Interviewer: The target is chloroplastic 30S ribosomal protein 3 from Isochrysidaceae: MYMSFRFKLVWRENLLGIAIDQIYGEHVVPLTNYYYWPRSDAWSQIRLELKAKNWISVTEQTFILNKTTEILNKLQASPKQNSIFDGSKMSDVEIIATL

The starting antibody Fv, numbered sequentially along each chain, is: VH: EVKLEESGGGLVQPGGSMKLSCVASGFTSDVIDINWVRQSPEKGLEWVAEILTKGSISVTYYAESVKGRFTISSDKSKRSVYLQMNNLRAEDTGIYFCSLRTFPGQYWGQGTLVTVSS VL: QAVVTQESALTTSPGETVTLTCRSSTGAVTNSHIVNWVQEKPDHLFTGLIGGISNRVPGVPARFSGSLIGDKAALTITGAQTDDEAIYFCALWYALYQVFGGGTKLTVL

In silico complex, binder last:
């Protein structure tokens, strides 16, 4: 039994947009909308949305939220590398994480 | 400037009930994450309950020690969060703080004292 | 349930640098954790200092900094002042719940 999640990171001006999909086989199930940080508290918004999905276990929610935290903390900890205000020079990124 | 103000504490006997209020202002977000945290000499700081709201949707979480006895709720029109505490026990005695969590930070009120004593 | 452990007490002097640490029973504290540092002064006055791992809450003096040191979170006070005498709590968010450490009483002599 394996479960993969796709973290879609998009750069819009000075914002990082985050959305998560669930992947199994060829099927992709969107789990969340896009939330744009720091304009909104993307972590809290993702957390609220995941709680509403009863097929996502506590273990899976924790995994997804910990990865989201890691992404945001690394961006905050490296201001020289992570000029989020100049997101026009960054490429959109997908991160596949498998539980 | 975030402001949080708790009220409603006081003296209550074991088995009694009490309702705490938290008025929160000074922030702009469509998702609001309010927590109750209590402090006692015996246990230090203990997270009690959380309400996470967006519009009319809310999600609540409780510490195991209070499940079934405490209910957290909100009234967005009054910028208020409530903690209904039922079947109170001596170990529920403490100073109850309302705190607002944002991703980078956490903001605290001044607390309201709850004493559960016979 | 996770347990968060802090030094029970530390003593420093004005002008010195002091570092408080925060350990999780679940393993190393990493960038996957949300670490908060909170100061308690007399009459139960709580002030958030650090959010995430290293971000100062607006208005917090620059002498307070947060970091990871080895497998622990750390709060460093660079150039301690006498009014920094307080109890300092760390708190870790484990995605769905928060756990506070026991607090470190900092004495500035």
């Amino acid at each position: 039994m394996y479960m993969s999640f796709r973290f879609k990171l998009v750069w819009r001006e000075n914002l990082l947009g985050i959305a998560i999909d669930q992947i199994y086989g060829e099927h992709v199930v969107p789990l969340t909308n896009y939330y744009y940080w720091p304009r909104s508290d993307a972590w809290s918004q993702i957390r609220l949305e995941l709680k509403a999905k009863n097929w996502i276990s506590v273990t899976e929610q924790t995994f997804i939220l910990n990865k989201t935290t890691e992404i945001l903390n690394k961006l905050q900890a490296s201001p020289k590398q992570n000029s989020i205000f100049d997101g026009s020079k960054m490429s959109d990124v997908e991160i596949i994480a498998t539980l | 400037e975030v402001k949080l103000e708790e009220s409603g504490g006081g003296l209550v006997q074991p088995g009694g009930s009490m309702k705490l209020s938290c008025v929160a202002s000074g922030f702009t977000s469509d998702v609001i994450d309010i927590n109750w945290v209590r402090q006692s000499p015996e246990k230090g700081l203990e997270w009690v309950a959380e309400i996470l709201t967006k519009g009319s949707i809310s999600v609540t979480y409780y510490a195991e020690s209070v499940k079934g006895r405490f209910t957290i709720s909100s009234d967005k029109s009054k910028r208020s969060v409530y903690l209904q505490m039922n079947n109170l026990r001596a170990e529920d005695t403490g100073i109850y703080f309302c705190s607002l969590r944002t991703f980078p930070g956490q903001y605290w009120g001044q607390g309201t004292l709850v004493t559960v004593s016979s | 349930q996770a347990v968060v452990t802090q030094e029970s007490a530390l003593t420093t002097s004005p002008g010195e640098t002091v570092t408080l640490t925060c350990r999780s029973s679940t393993g190393a504290v990493t960038n996957s954790h949300i670490v908060n540092w909170v100061q308690e002064k007399p009459d139960h006055l709580f002030t958030g200092l650090i959010g995430g791992i290293s971000n100062r809450v607006p208005g917090v003096p620059a002498r307070f900094s947060g970091s990871l040191i080895g497998d622990k979170a750390a709060l460093t006070i660079t150039g301690a002042q006498t009014d920094d005498e307080a109890i300092y709590f760390c708190a870790l968010w484990y995605a769905l719940y928060q756990v506070f450490g026991g607090g470190t009483k900092l004495t500035v002599l």

Designer: Every structure and outcome here is a computed prediction, not a laboratory measurement.

Interviewer: Light Ser32 rests against target Asn66, and light Ile34 against target Trp43 and Thr69. After light S32L/I34D, how well does this antibody bind?

Designer: Probably far less well. No reliable pose emerges. Burying a charge beside target Trp43 could be costly, but either mutation may be responsible.

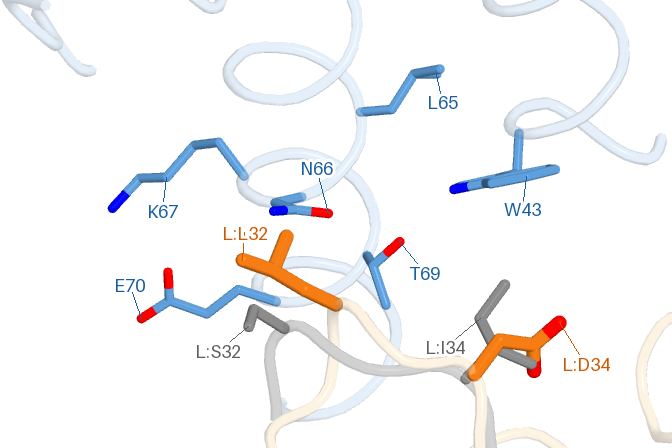
Light S32L/I34D overlaid on the earlier pose near target Trp43, Asn66 and Thr69, with old side chains gray, new ones orange and target residues blue. In every panel, a dashed line is a polar contact in that particular model; a bond that most other predictions lack is treated as absent in the text.

Interviewer: Heavy Arg101 touches target Trp43 and sits near another positive charge, target Arg47. Would heavy R101A hurt the grip?

Designer: Yes, predicted binding weakens greatly, with no settled pose. The long side chain's packing may outweigh any repulsion.

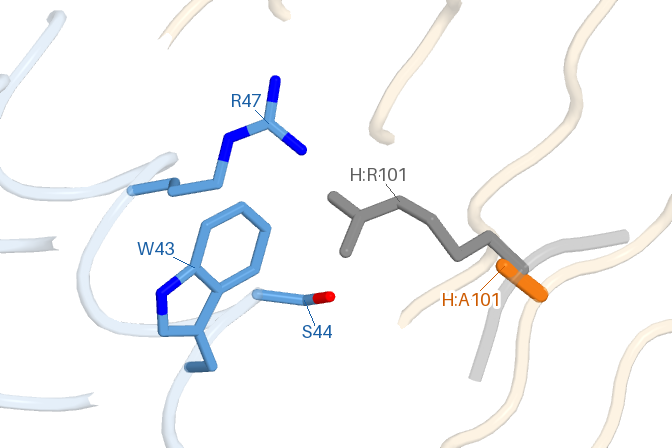
Heavy R101A beside target Trp43, Ser44 and Arg47.

Interviewer: Light Ile53, in CDR-L2, contacts target Asn73. Tell me what light I53L does to affinity.

Designer: It lowers predicted affinity. The pose is uncertain, so I can only suggest that isoleucine's branching fits better here.

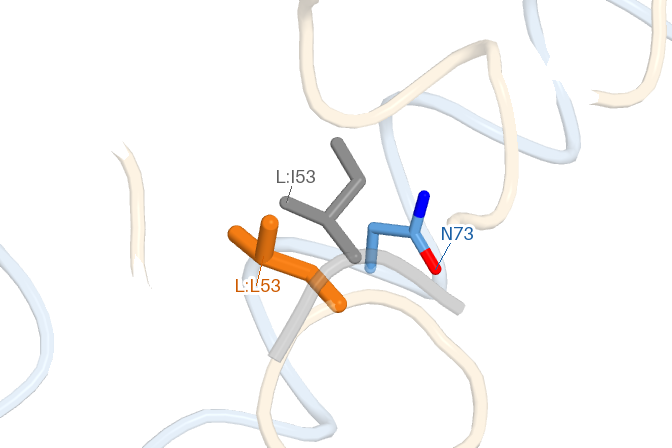
Light I53L beside target Asn73.

Interviewer: Heavy Leu52, in CDR-H2, lies against target Arg47 and Leu48. How well does the heavy L52I candidate bind?

Designer: Probably better, and it becomes the baseline. Isoleucine keeps both contacts and adds target Ser44, which also gains a hydrogen bond from heavy Asp33. Some packing elsewhere is lost, but branching nearer the backbone may seat the loop better on this helix.

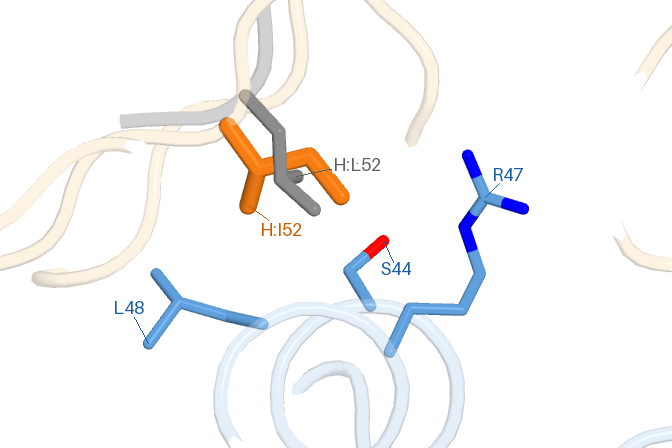
Heavy L52I with target Ser44, Arg47 and Leu48.

Interviewer: Heavy Arg101 now has a salt bridge to target Asp41, a hydrogen bond to Ser44 and contact with Trp43. Would heavy R101Q weaken binding?

Designer: Yes, severely, according to the prediction, and no dependable pose remains. Glutamine is polar but shorter and neutral. Taken with alanine, this suggests the site needs arginine's reach, charge or both.

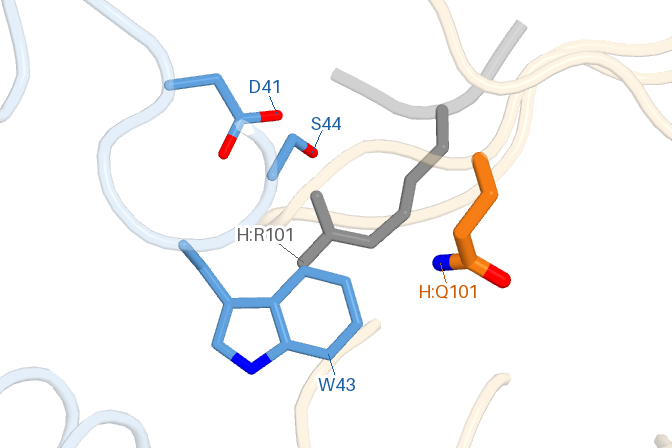
Heavy R101Q with target Asp41, Trp43 and Ser44.

Interviewer: Heavy Asp33, in CDR-H1, packs against target Ser44 and hydrogen-bonds to it. What does heavy D33T do to affinity?

Designer: It is expected to lower it. Threonine keeps the bond but loses the packing, and heavy Phe103 loses its backbone bond to target Asp41. Heavy Arg101 ends up near target Arg47, so the aspartate may help balance those positive charges.

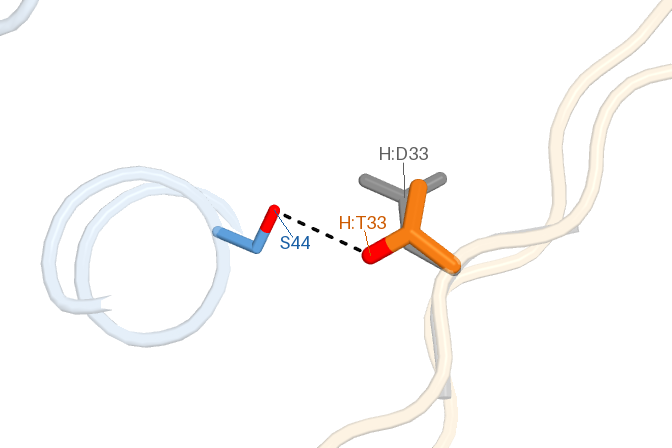
Heavy D33T beside target Ser44.

Interviewer: Heavy Thr102 grazes target Asp41, while light Trp93 leans on target Trp43 and Arg47. How is binding after heavy T102S with light W93L?

Designer: Probably weaker than the baseline. Neither new residue keeps a consistent target contact, and heavy Arg101 again approaches target Arg47. Lost packing could explain it, though this candidate cannot separate the mutations.

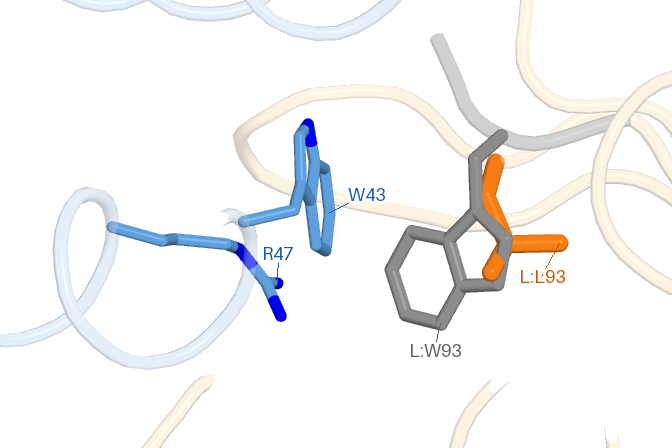
Light W93L with target Trp43 and Arg47.

Interviewer: Light Ser32 contacts target Asn66, and light Leu96 skims target residues including Val58 and Thr62. Would light S32P/L96P hurt the grip?

Designer: Yes, the predicted loss is large, and the antibody finds no convincing placement. Proline restricts the backbone and removes its amide hydrogen, which might distort either loop.

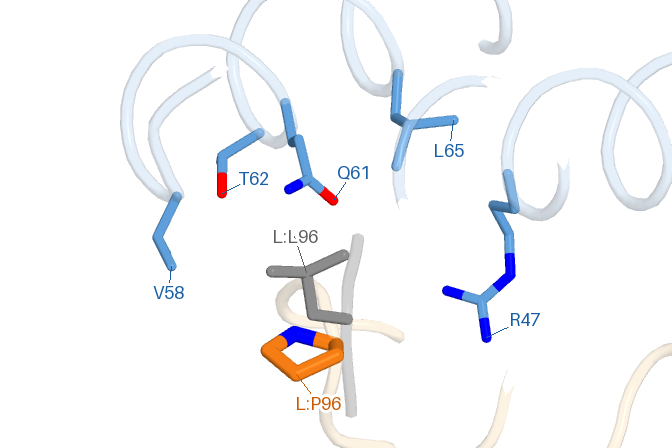
Light L96P overlaid on the earlier pose near target Arg47, Val58, Gln61, Thr62 and Leu65.

Interviewer: What does heavy T102S alone do to affinity, given threonine's marginal contact with target Asp41?

Designer: Computed affinity falls. Serine still brushes that aspartate, while light Asn31 loses contact with target Lys74. The contacts don't readily explain the result; threonine's methyl group may help shape CDR-H3.

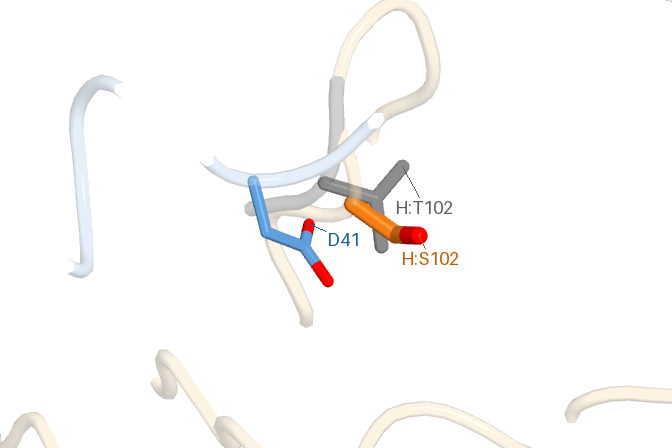
Heavy T102S near target Asp41, with the old binder overlaid on the new pose.

Interviewer: Heavy Pro104 has no lasting target contact, and light Trp93 touches target Trp43 and Arg47. How well does a candidate with heavy P104N and light W93L bind?

Designer: Probably far better, and both mutations join the baseline. The asparagine lightly touches target Trp37 and Gln76, and the leucine meets target Trp43. Heavy Asp30 gains a hydrogen bond to target Gln45, while heavy Asp33 loses its bond to target Ser44. Replacing proline may let CDR-H3 settle differently, but P104N never appears alone, so the credit belongs to the pair.

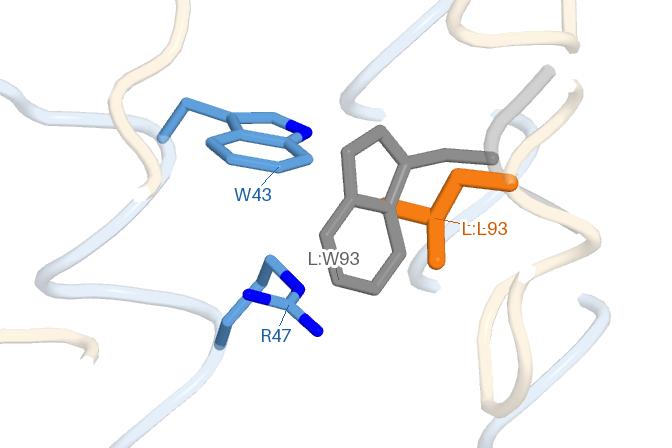
Light W93L beside target Trp43 and Arg47.

Interviewer: Light Gly52 just reaches target Asn73, and light Ser54 makes no regular contact. Would light G52Q/S54V loosen the hold?

Designer: Yes, modelled binding drops sharply, without a trustworthy pose. CDR-L2 may need glycine's small size or flexibility, although the valine could also contribute.

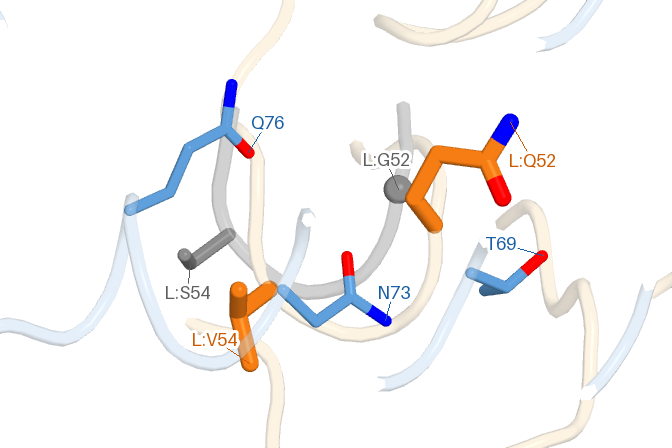
Light G52Q/S54V near target Thr69, Asn73 and Gln76.

Interviewer: Heavy Val59, in CDR-H2, sits against target Leu48, Lys51 and Ala52. Tell me what heavy V59L does to affinity.

Designer: It raises predicted affinity and enters the baseline. Leucine keeps target Lys51 and Ala52 but leaves Leu48, and heavy Asn104 now packs against target Trp37. Heavy Glu50 loses a salt bridge to target Lys51, so the gain isn't obvious from contacts. The longer side chain may shift the overall fit favorably.

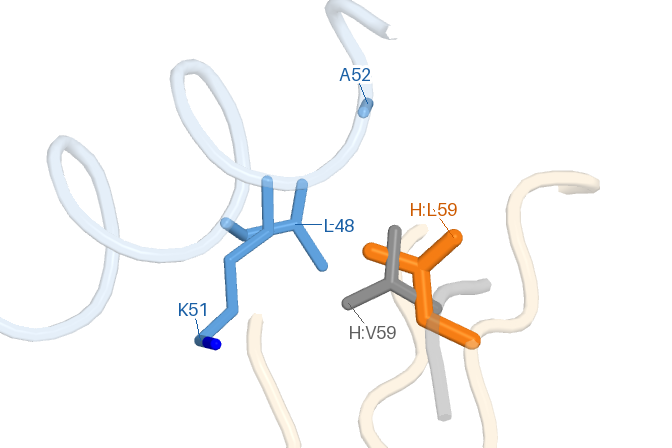
Heavy V59L with target Leu48, Lys51 and Ala52.

Interviewer: Heavy Val31, in CDR-H1, touches target Ser44 and Gln45. After heavy V31I, how well does the antibody bind?

Designer: Probably much less well. Isoleucine keeps those contacts and adds target Leu48, but heavy Arg101 comes off target Trp43. The extra bulk may disturb more valuable packing than it supplies.

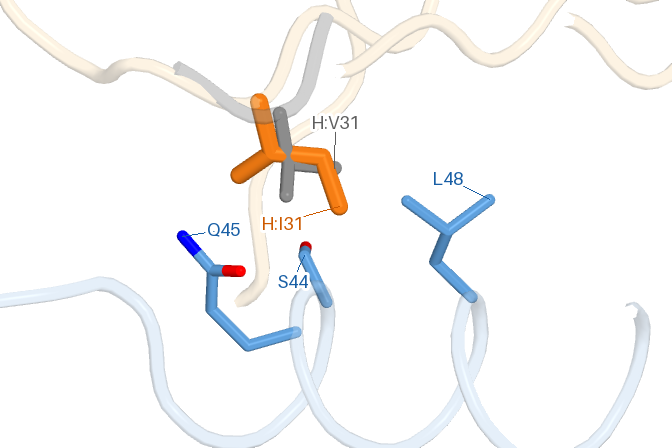
Heavy V31I with target Ser44, Gln45 and Leu48.

Interviewer: Heavy Phe103 nestles against target Trp37, Trp43 and Leu72, with a backbone hydrogen bond to Asp41. Would heavy F103W hurt the grip?

Designer: Yes, it is predicted to weaken it. Tryptophan retains those contacts and adds target Thr69, Asn73 and a hydrogen bond to Gln76. However, heavy Asp30 loses its bond to target Gln45, and heavy Asn104 its packing against target Trp37. The larger ring may displace other parts of the interface.

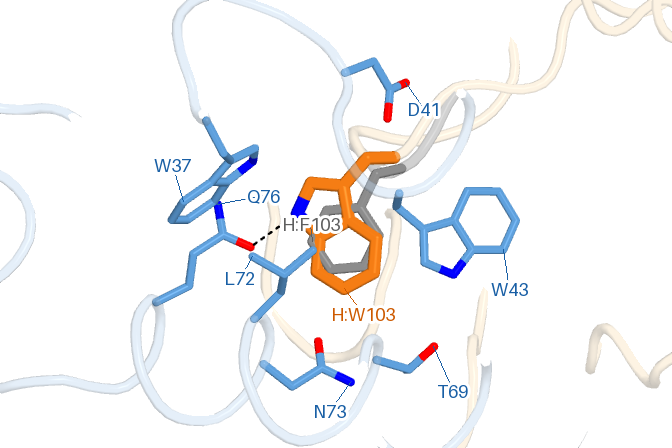
Heavy F103W among target Trp37, Asp41, Trp43, Leu72 and Gln76.

Interviewer: Heavy Leu59 contacts target Lys51 and Ala52, and light Ile34 contacts target Trp43 and Thr69. What does heavy L59V with light I34Y do to affinity?

Designer: It lowers expected affinity greatly. Valine regains target Leu48, while tyrosine keeps target Trp43 but loses Thr69. Light Asn31 loses its backbone bonds to target Glu70 and Asn73. Undoing the leucine gain probably costs something, and the bulky tyrosine may also push CDR-L1 off its helix.

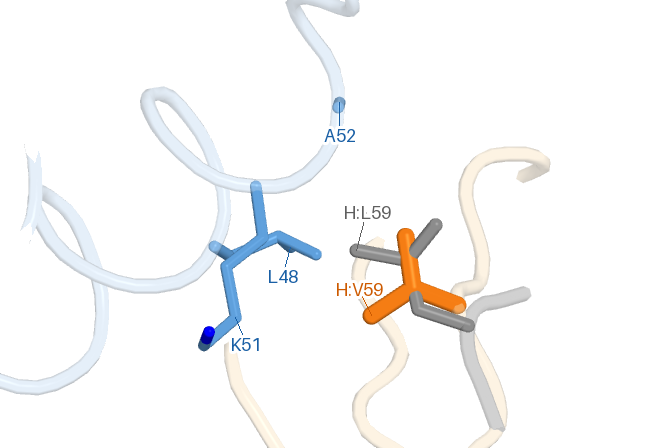
Heavy L59V with target Leu48, Lys51 and Ala52.

Interviewer: Which design is best overall?

Designer: The one carrying heavy L52I/V59L/P104N and light W93L. It is predicted to bind far better than the start, with a confidently modelled interface: VH: EVKLEESGGGLVQPGGSMKLSCVASGFTSDVIDINWVRQSPEKGLEWVAEIITKGSISLTYYAESVKGRFTISSDKSKRSVYLQMNNLRAEDTGIYFCSLRTFNGQYWGQGTLVTVSS VL: QAVVTQESALTTSPGETVTLTCRSSTGAVTNSHIVNWVQEKPDHLFTGLIGGISNRVPGVPARFSGSLIGDKAALTITGAQTDDEAIYFCALLYALYQVFGGGTKLTVL

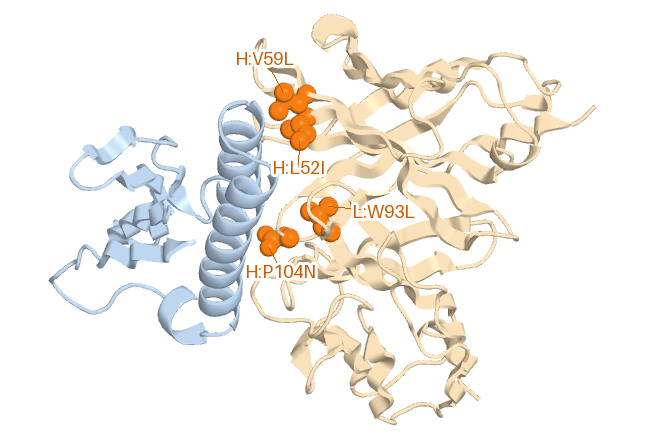
The final complex, with the target pale blue, the binder pale orange and side chains that differ from the start as orange spheres.

Interviewer: What does this target want from a binder?

Designer: The predictions favor surrounding target Trp43 with closely fitted side chains: long, charged heavy Arg101, aromatic heavy Phe103, and aliphatic light Ile34 and Leu93, the last paired with heavy Asn104. Acidic heavy Asp33 and Glu50 complement target Arg47, while hydrophobic heavy Ile52 and Leu59 cover target Leu48, Lys51 and Ala52. Light Asn31 holds target Glu70 and Asn73 through backbone hydrogen bonds.

They disfavor shortening heavy Arg101, neutralizing heavy Asp33, enlarging heavy Val31 or Phe103, and even the conservative swaps at heavy Thr102 and light Ile53. Prolines, charge or extra bulk in the light loops also look risky, though that evidence comes from paired mutations. Extra contacts at one position are a poor guide unless the rest of the interface still fits.